The target is phosphomevalonate kinase from Echinostomatoidea.

Target sequence: MLTLKTVCIVITGKRKCGKDHTVNVICSELNAKSISHVVVHLSYPIKRSYAQLHGLDLKELLSSGSYKETYRKEMVQWSEEEKKKDPHIFVREALQHFLEPIHYATDVVLVADARRPCDISFFVHLWGRHKCILTRVIASEATRKARGWIFTNGIDDAETECALDAFSEWDCIVENDSNAESYHQSILKLLQNIENHRLL

Starting minibinder sequence: MMTEEEKVLQDIRELFEAFVEKQRGILKELEETDDPGKRRSLIGDMKFILKMFLKVYRYLRERLEEVRREAARQ

Backbone model:
Amino acid sequence: MLTLKTVCIVITGKRKCGKDHTVNVICSELNAKSISHVVVHLSYPIKRSYAQLHGLDLKELLSSGSYKETYRKEMVQWSEEEKKKDPHIFVREALQHFLEPIHYATDVVLVADARRPCDISFFVHLWGRHKCILTRVIASEATRKARGWIFTNGIDDAETECALDAFSEWDCIVENDSNAESYHQSILKLLQNIENHRLL
Amino acid sequence: MMTEEEKVLQDIRELFEAFVEKQRGILKELEETDDPGKRRSLIGDMKFILKMFLKVYRYLRERLEEVRREAARQ
């Protein structure tokens, strides 16, 4: 966490691009190689704080389903107002929650859901650019629709979905469409990148 | 060749080096900006880094004591 040996993988992507699947695939590969890791969810402190503020059921808010969708738009708006006051408030809370002292020597920190340039800049600041692997997961609109994506005003046109559209400094781009070979090659390239950074 | 004690002591040294480097970097940024919002964010980052450092340092101190006790038994 404060060590110079940890590699930080920052995962980004729009809704239904397959971020969660990609995180699971990466974790499976890291386990197979006996590479220690911890997954950090930036959405968790947002949901936790929002649930506390409004007396909501956190377990339901963390699950996939209609309960979460009822509050999504207002929660996104609230979190964006809080970030105006302190752009790093939620990323710090996420690290405080997910990184236990026993993870001090972990090989990889995997940030599952970065959405804003300020999220990326925080991790680059904390770990240094050379210890960060900035990753964009993409899928065509057709693929996302097949996965159940429905464009929703106030969500898909919000900064939490669009703020990285102009960002281009990706170390890895993962194409998660119907081409399984291309996806597999993207994952292999990412794993090689991890090994190269661990040796530095 | 390194003993378990030597490994933990090296971890403590690296923790201090990383802590000092990060705090120096933020102090330099504070000298370069007058924007109140950015200054508040940088101060928040400094406090966070201190909190994480203290938690990890306490953990490593406890590890060092354990390793020393185990070595004394052998």

All structures and outcomes here come from comparing computed models, and none has been measured.

## Candidate 1

Problem: What does the replacement D45S do in the binder's second helix?

Solution: Predicted affinity is much lower. D45 hydrogen-bonds to target H88, forms a salt bridge with R92 and rests against F122. Short, uncharged serine only grazes R92 and F122, and the binder shifts. Losing the carboxylate's bonds probably explains the drop.

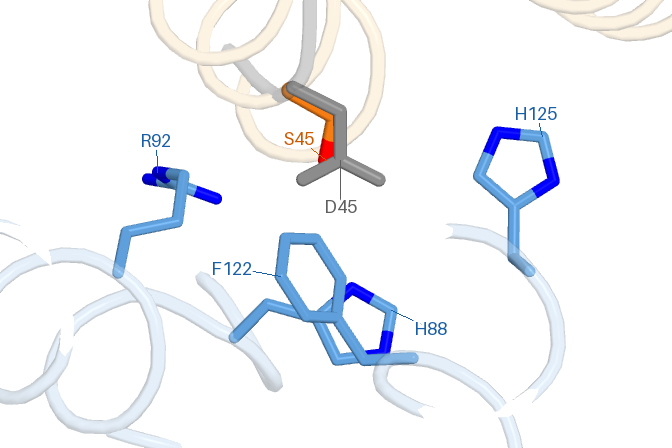
D45S near target H88, R92, F122 and H125, with the old side chain gray, the new one orange and target residues blue. Throughout, dashed lines are the polar contacts of just the one model drawn; the description keeps to bonds found in a majority of the models.

## Candidate 2

Problem: How does S41T, a turn earlier in that helix, affect the starting design?

Solution: It is predicted to be beneficial. Serine only skims target D86, P87, H88 and R92. Threonine, perhaps through its extra methyl group, nestles against P87 and H88, while its backbone hydrogen-bonds to R92. This becomes the current lead.

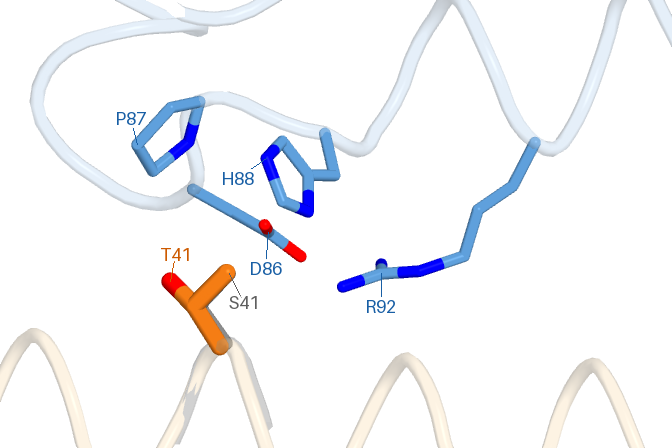
S41T beside target D86, P87, H88 and R92.

## Candidate 3

Problem: What happens when K51D and L60M are combined in the second helix?

Solution: The pair is predicted to be neutral and is not kept. Binder position 51 gives up only a faint contact with target Q96, and methionine, hydrophobic like leucine, still lies against target Y104.

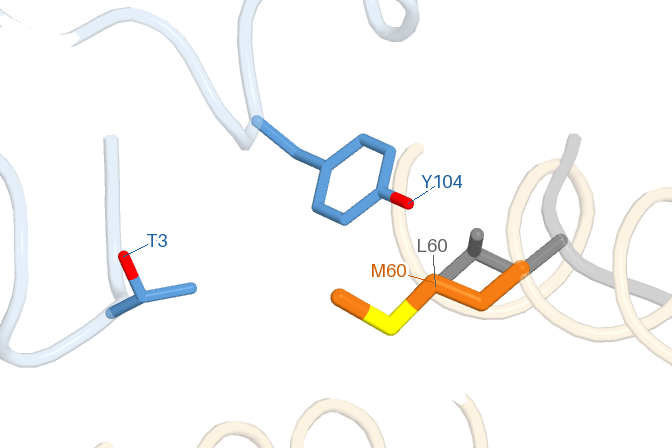
L60M with target T3 and Y104.

## Candidate 4

Problem: D45E lengthens the binder's acidic side chain. What follows?

Solution: This candidate is expected to be a weaker binder than the current lead. Glutamate keeps target F122 and hydrogen-bonds to H125, but loses the bonds to H88 and R92. Binder T41 also stops packing against P87 and H88. The carboxylate's reach seems to matter as well as its charge.

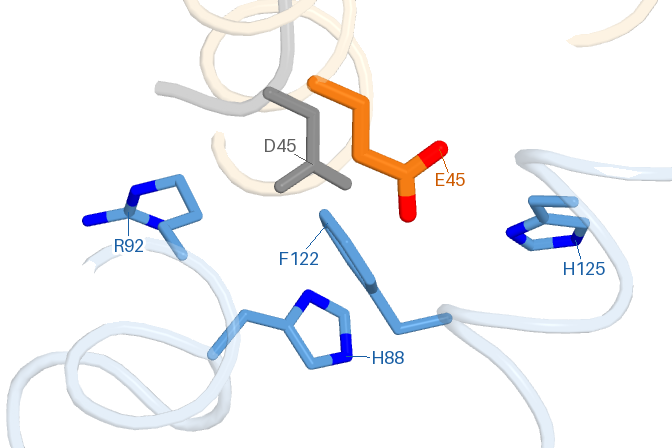
D45E among target H88, R92, F122 and H125.

## Candidate 5

Problem: How does the binder fare with K22Y in its first helix and F48D in its second?

Solution: It is far less likely to bind, by the model, which finds no reliable placement for it. In the current lead, K22 touches target L2 and L126 and bonds to the L126 backbone, while F48 sits among R92, L95, Q96 and F122. Putting a charge in that largely nonpolar spot could be costly, but K22Y may share the blame.

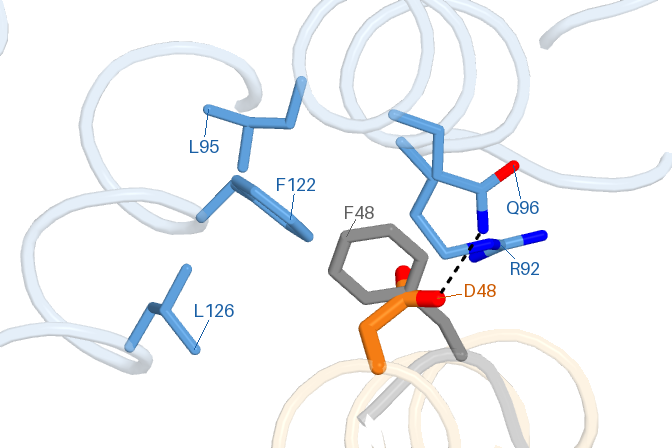
F48D with target R92, L95, Q96, F122 and L126.

## Candidate 6

Problem: What is the effect of F48H alone?

Solution: Predicted affinity is far lower than the current lead's. Histidine still meets target R92 and L95 but loses Q96 and F122, and the binder moves. This site appears to prefer phenylalanine's larger, nonpolar ring.

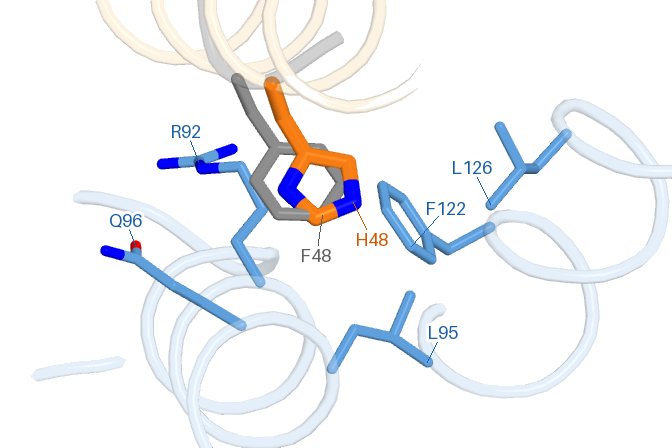
F48H with target R92, L95, Q96, F122 and L126.

## Candidate 7

Problem: What does K51R do in the second helix?

Solution: The replacement is predicted to be harmless, without displacing the current lead. Arginine, like lysine, only brushes target Q96, suggesting a position peripheral to the interface.

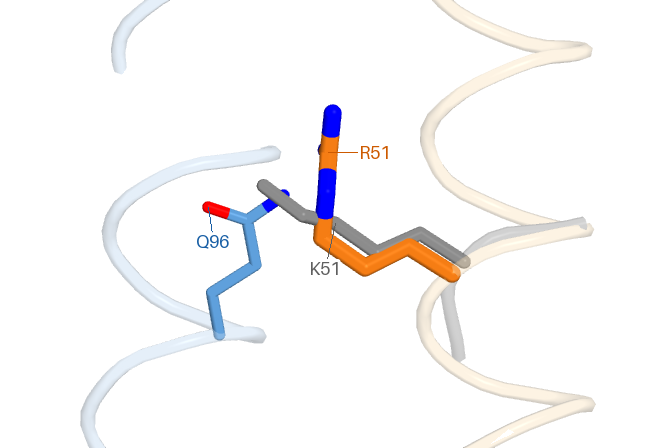
K51R near target Q96.

## Candidate 8

Problem: How do D45Y and Y59F, both in the second helix, act together?

Solution: They are predicted to be strongly deleterious. Y45 lies against target H88, F122 and H125, but lacks aspartate's bonds to H88 and R92, and binder T41 loses its hold nearby. F59 keeps target Y104 while losing P101 and I102. The earlier results make D45Y a likely cause, though it is not isolated here.

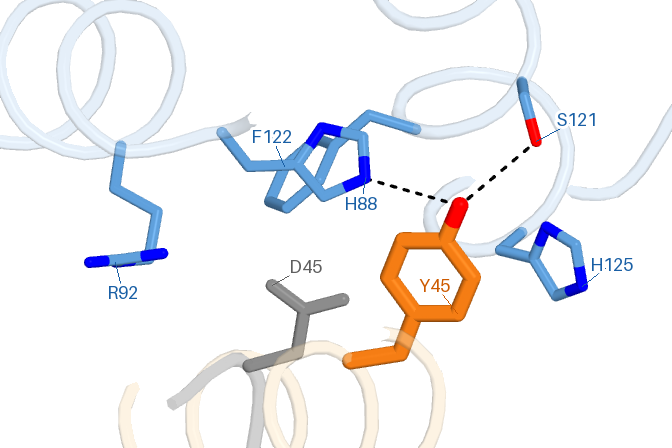
D45Y among target H88, R92, S121, F122 and H125.

## Candidate 9

Problem: What comes of Y59Q, toward the end of the second helix?

Solution: Predicted affinity is about level with the current lead, which stays. Tyrosine rests on target P101, I102 and Y104. In a shifted pose, glutamine touches H103 and Y104 and hydrogen-bonds to the backbone of I102 and Y104. These bonds may offset the lost ring.

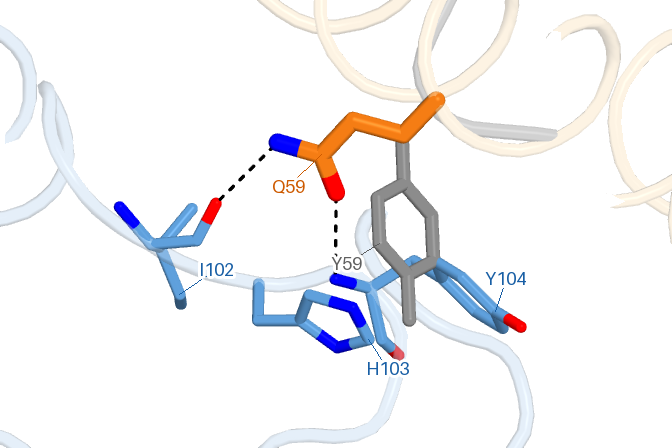
Y59Q with target I102, H103 and Y104, the old binder overlaid on the new pose.

## Candidate 10

Problem: What results from pairing T41V with K55E in the second helix?

Solution: A much weaker binder is expected. Valine preserves threonine's contacts with target P87, H88 and R92, and binder position 55 stays at the fringe near target P101. Elsewhere, binder D11 loses target Y104 and binder K22 loses target L2. The contacts at the replaced positions do not explain the drop.

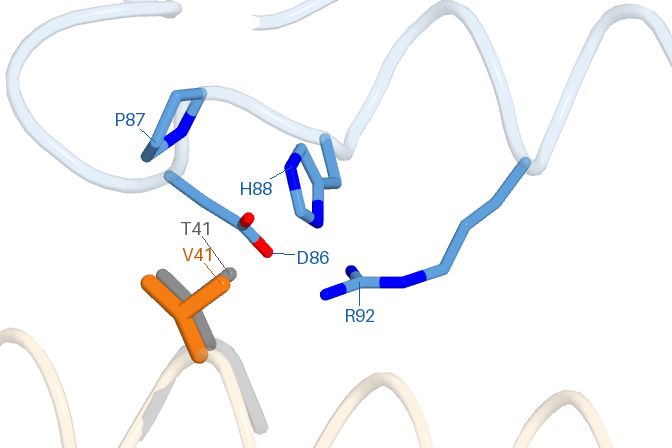
T41V beside target D86, P87, H88 and R92.

## Candidate 11

Problem: E21Q removes a charge from the first helix. How does the design respond?

Solution: The change is predicted to be neutral and is left behind. Glutamate hardly reaches target L4, and glutamine makes no lasting contact, so little seems to be at stake.

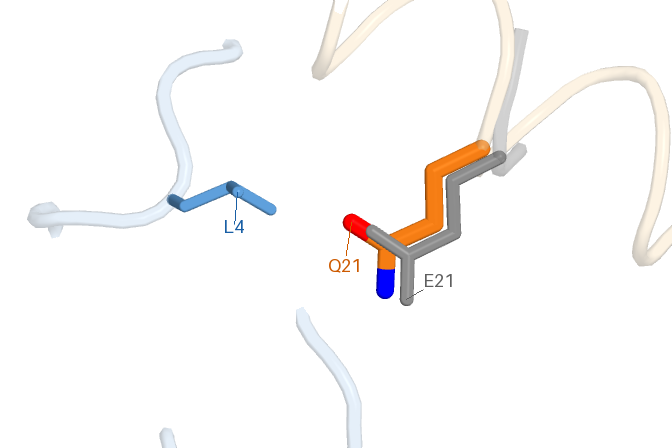
E21Q near target L4.

## Candidate 12

Problem: What do F48Y and Y59V do together in the second helix?

Solution: The pair is predicted to be very harmful, and no trustworthy pose emerges. An added hydroxyl may fit poorly where F48 meets target L95 and F122, while valine lacks the ring that lay along target P101, I102 and Y104. Their effects cannot be separated.

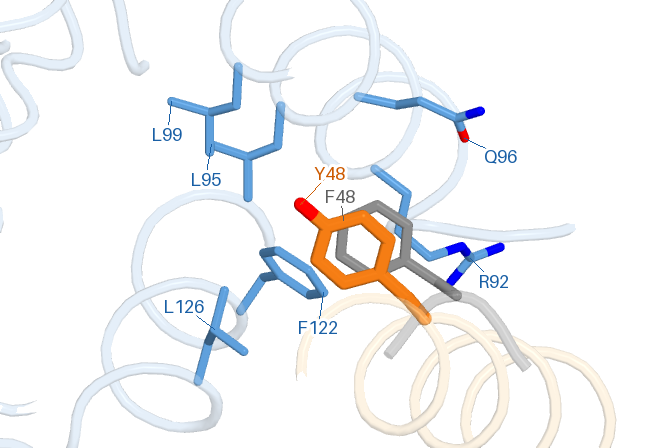
F48Y with target R92, L95, Q96, L99, F122 and L126.

## Candidate 13

Problem: How does D11S, early in the first helix, compare with the current lead?

Solution: Predicted affinity is essentially unchanged, and D11 stays. Aspartate touches and hydrogen-bonds to target Y104, whereas serine scarcely reaches it. That bond appears dispensable, perhaps because water can substitute for it.

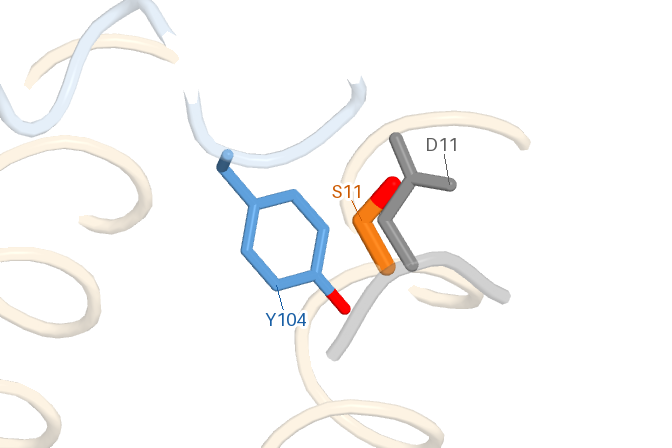
D11S near target Y104.

## Candidate 14

Problem: E29R reverses a charge late in the first helix. What is the result?

Solution: The candidate is more likely to bind, by the model. Glutamate hydrogen-bonds to target H125. Arginine does so too and also lies against that residue, an added contact that plausibly explains the gain. The current lead now carries S41T and E29R.

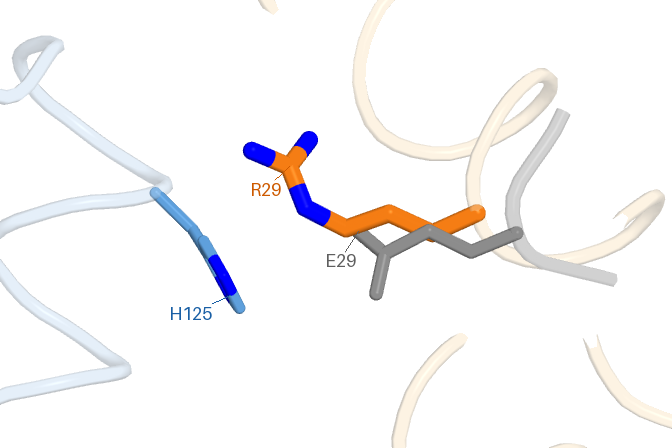
E29R beside target H125.

## Candidate 15

Problem: What follows from F19K in the first helix with G44V in the second?

Solution: Predicted affinity is much lower. Binder position 19 has no stable target contact either way. Valine presses on target R92, which glycine only skirted, and the binder shifts, losing contacts with target L2 and Y104. Crowding at R92 or disturbed packing between the binder's helices could be responsible.

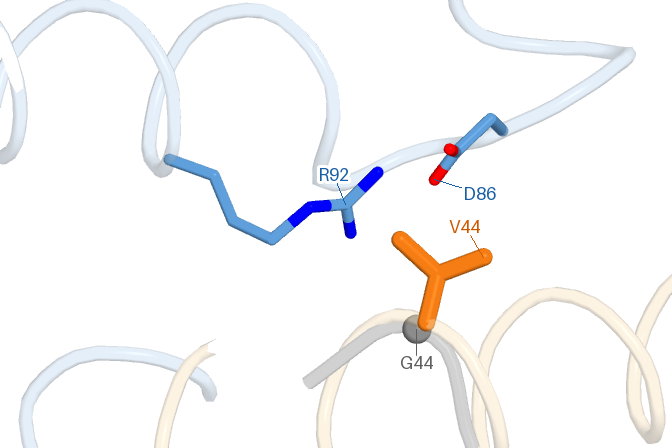
G44V near target D86 and R92.

## Candidate 16

Problem: How does the current lead respond to R29S in the first helix plus V56I in the second?

Solution: The combination is predicted to be deleterious. Serine gives up all of arginine's contact with target H125, while isoleucine keeps target Y104 and adds L2. The loss at H125 is a plausible cause, although V56I is not tested alone.

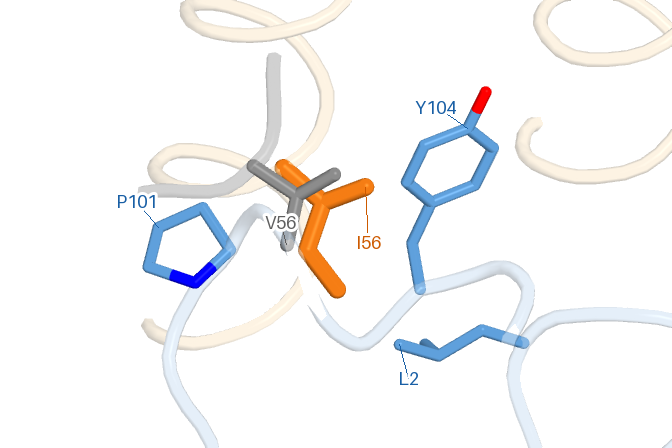
V56I with target L2, P101 and Y104.

## Candidate 17

Problem: What do K22R in the first helix and V56T in the second do together?

Solution: The result is expected to be a stronger binder. Like lysine, R22 touches target L126 and bonds to its backbone. It also trades packing on L2 for M1 and hydrogen-bonds to the backbone of L2 and T3. T56 keeps valine's contact with target Y104, touches M1 and bonds to the M1 backbone. Securing the target's N-terminus probably helps, though neither replacement can be credited alone. Both are kept.

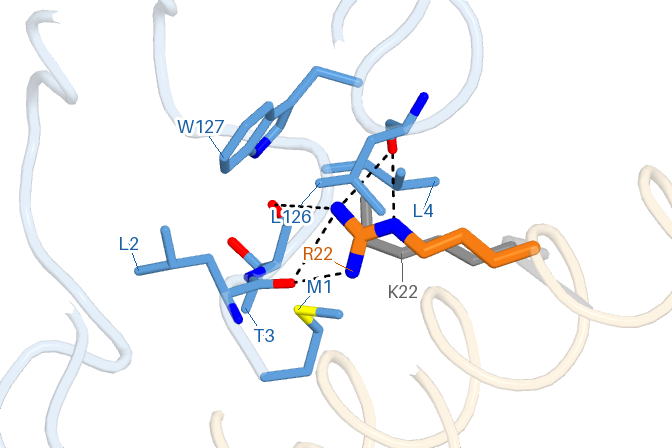
K22R among target M1, L2, T3, L4, L126 and W127.

## What the target wants

The best design carries K22R, E29R, S41T and V56T. Its predicted affinity is far higher than the starting design's, and its interface is modelled with confidence.

Final sequence: MMTEEEKVLQDIRELFEAFVERQRGILKRLEETDDPGKRRTLIGDMKFILKMFLKTYRYLRERLEEVRREAARQ

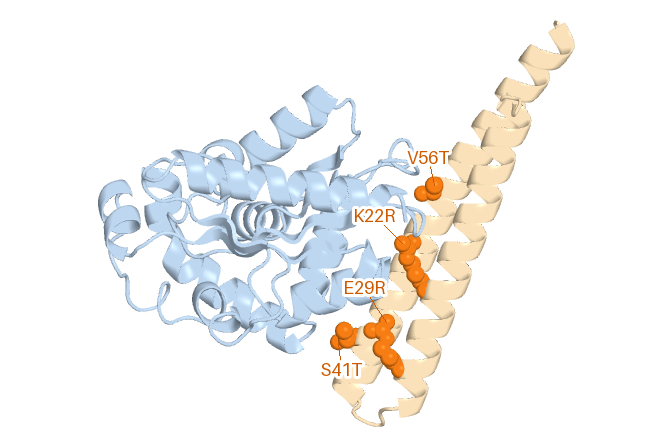
The final complex, with the target pale blue, the binder pale orange and the side chains that differ from the start as orange spheres.

The predictions favor a central pair on the binder's second helix: a short acid, D45, bonding to target H88 and R92, and a nonpolar ring, F48, against target L95 and F122. Around them, they favor threonine at binder position 41 against target P87 and H88, and arginine at 29 along target H125. Binder R22 and T56 are favored as a pair, offering hydrogen bonds to the target's N-terminal backbone.

Binder positions 11, 21 and 51 look tolerant, and position 59 accepts tyrosine or glutamine beside target Y104. The predictions argue against changing the length or charge of D45 or making position 48 more polar. Bulk at 44, lysine at 19, valine at 41 and glutamate at 55 also call for caution, though each was seen only alongside another replacement.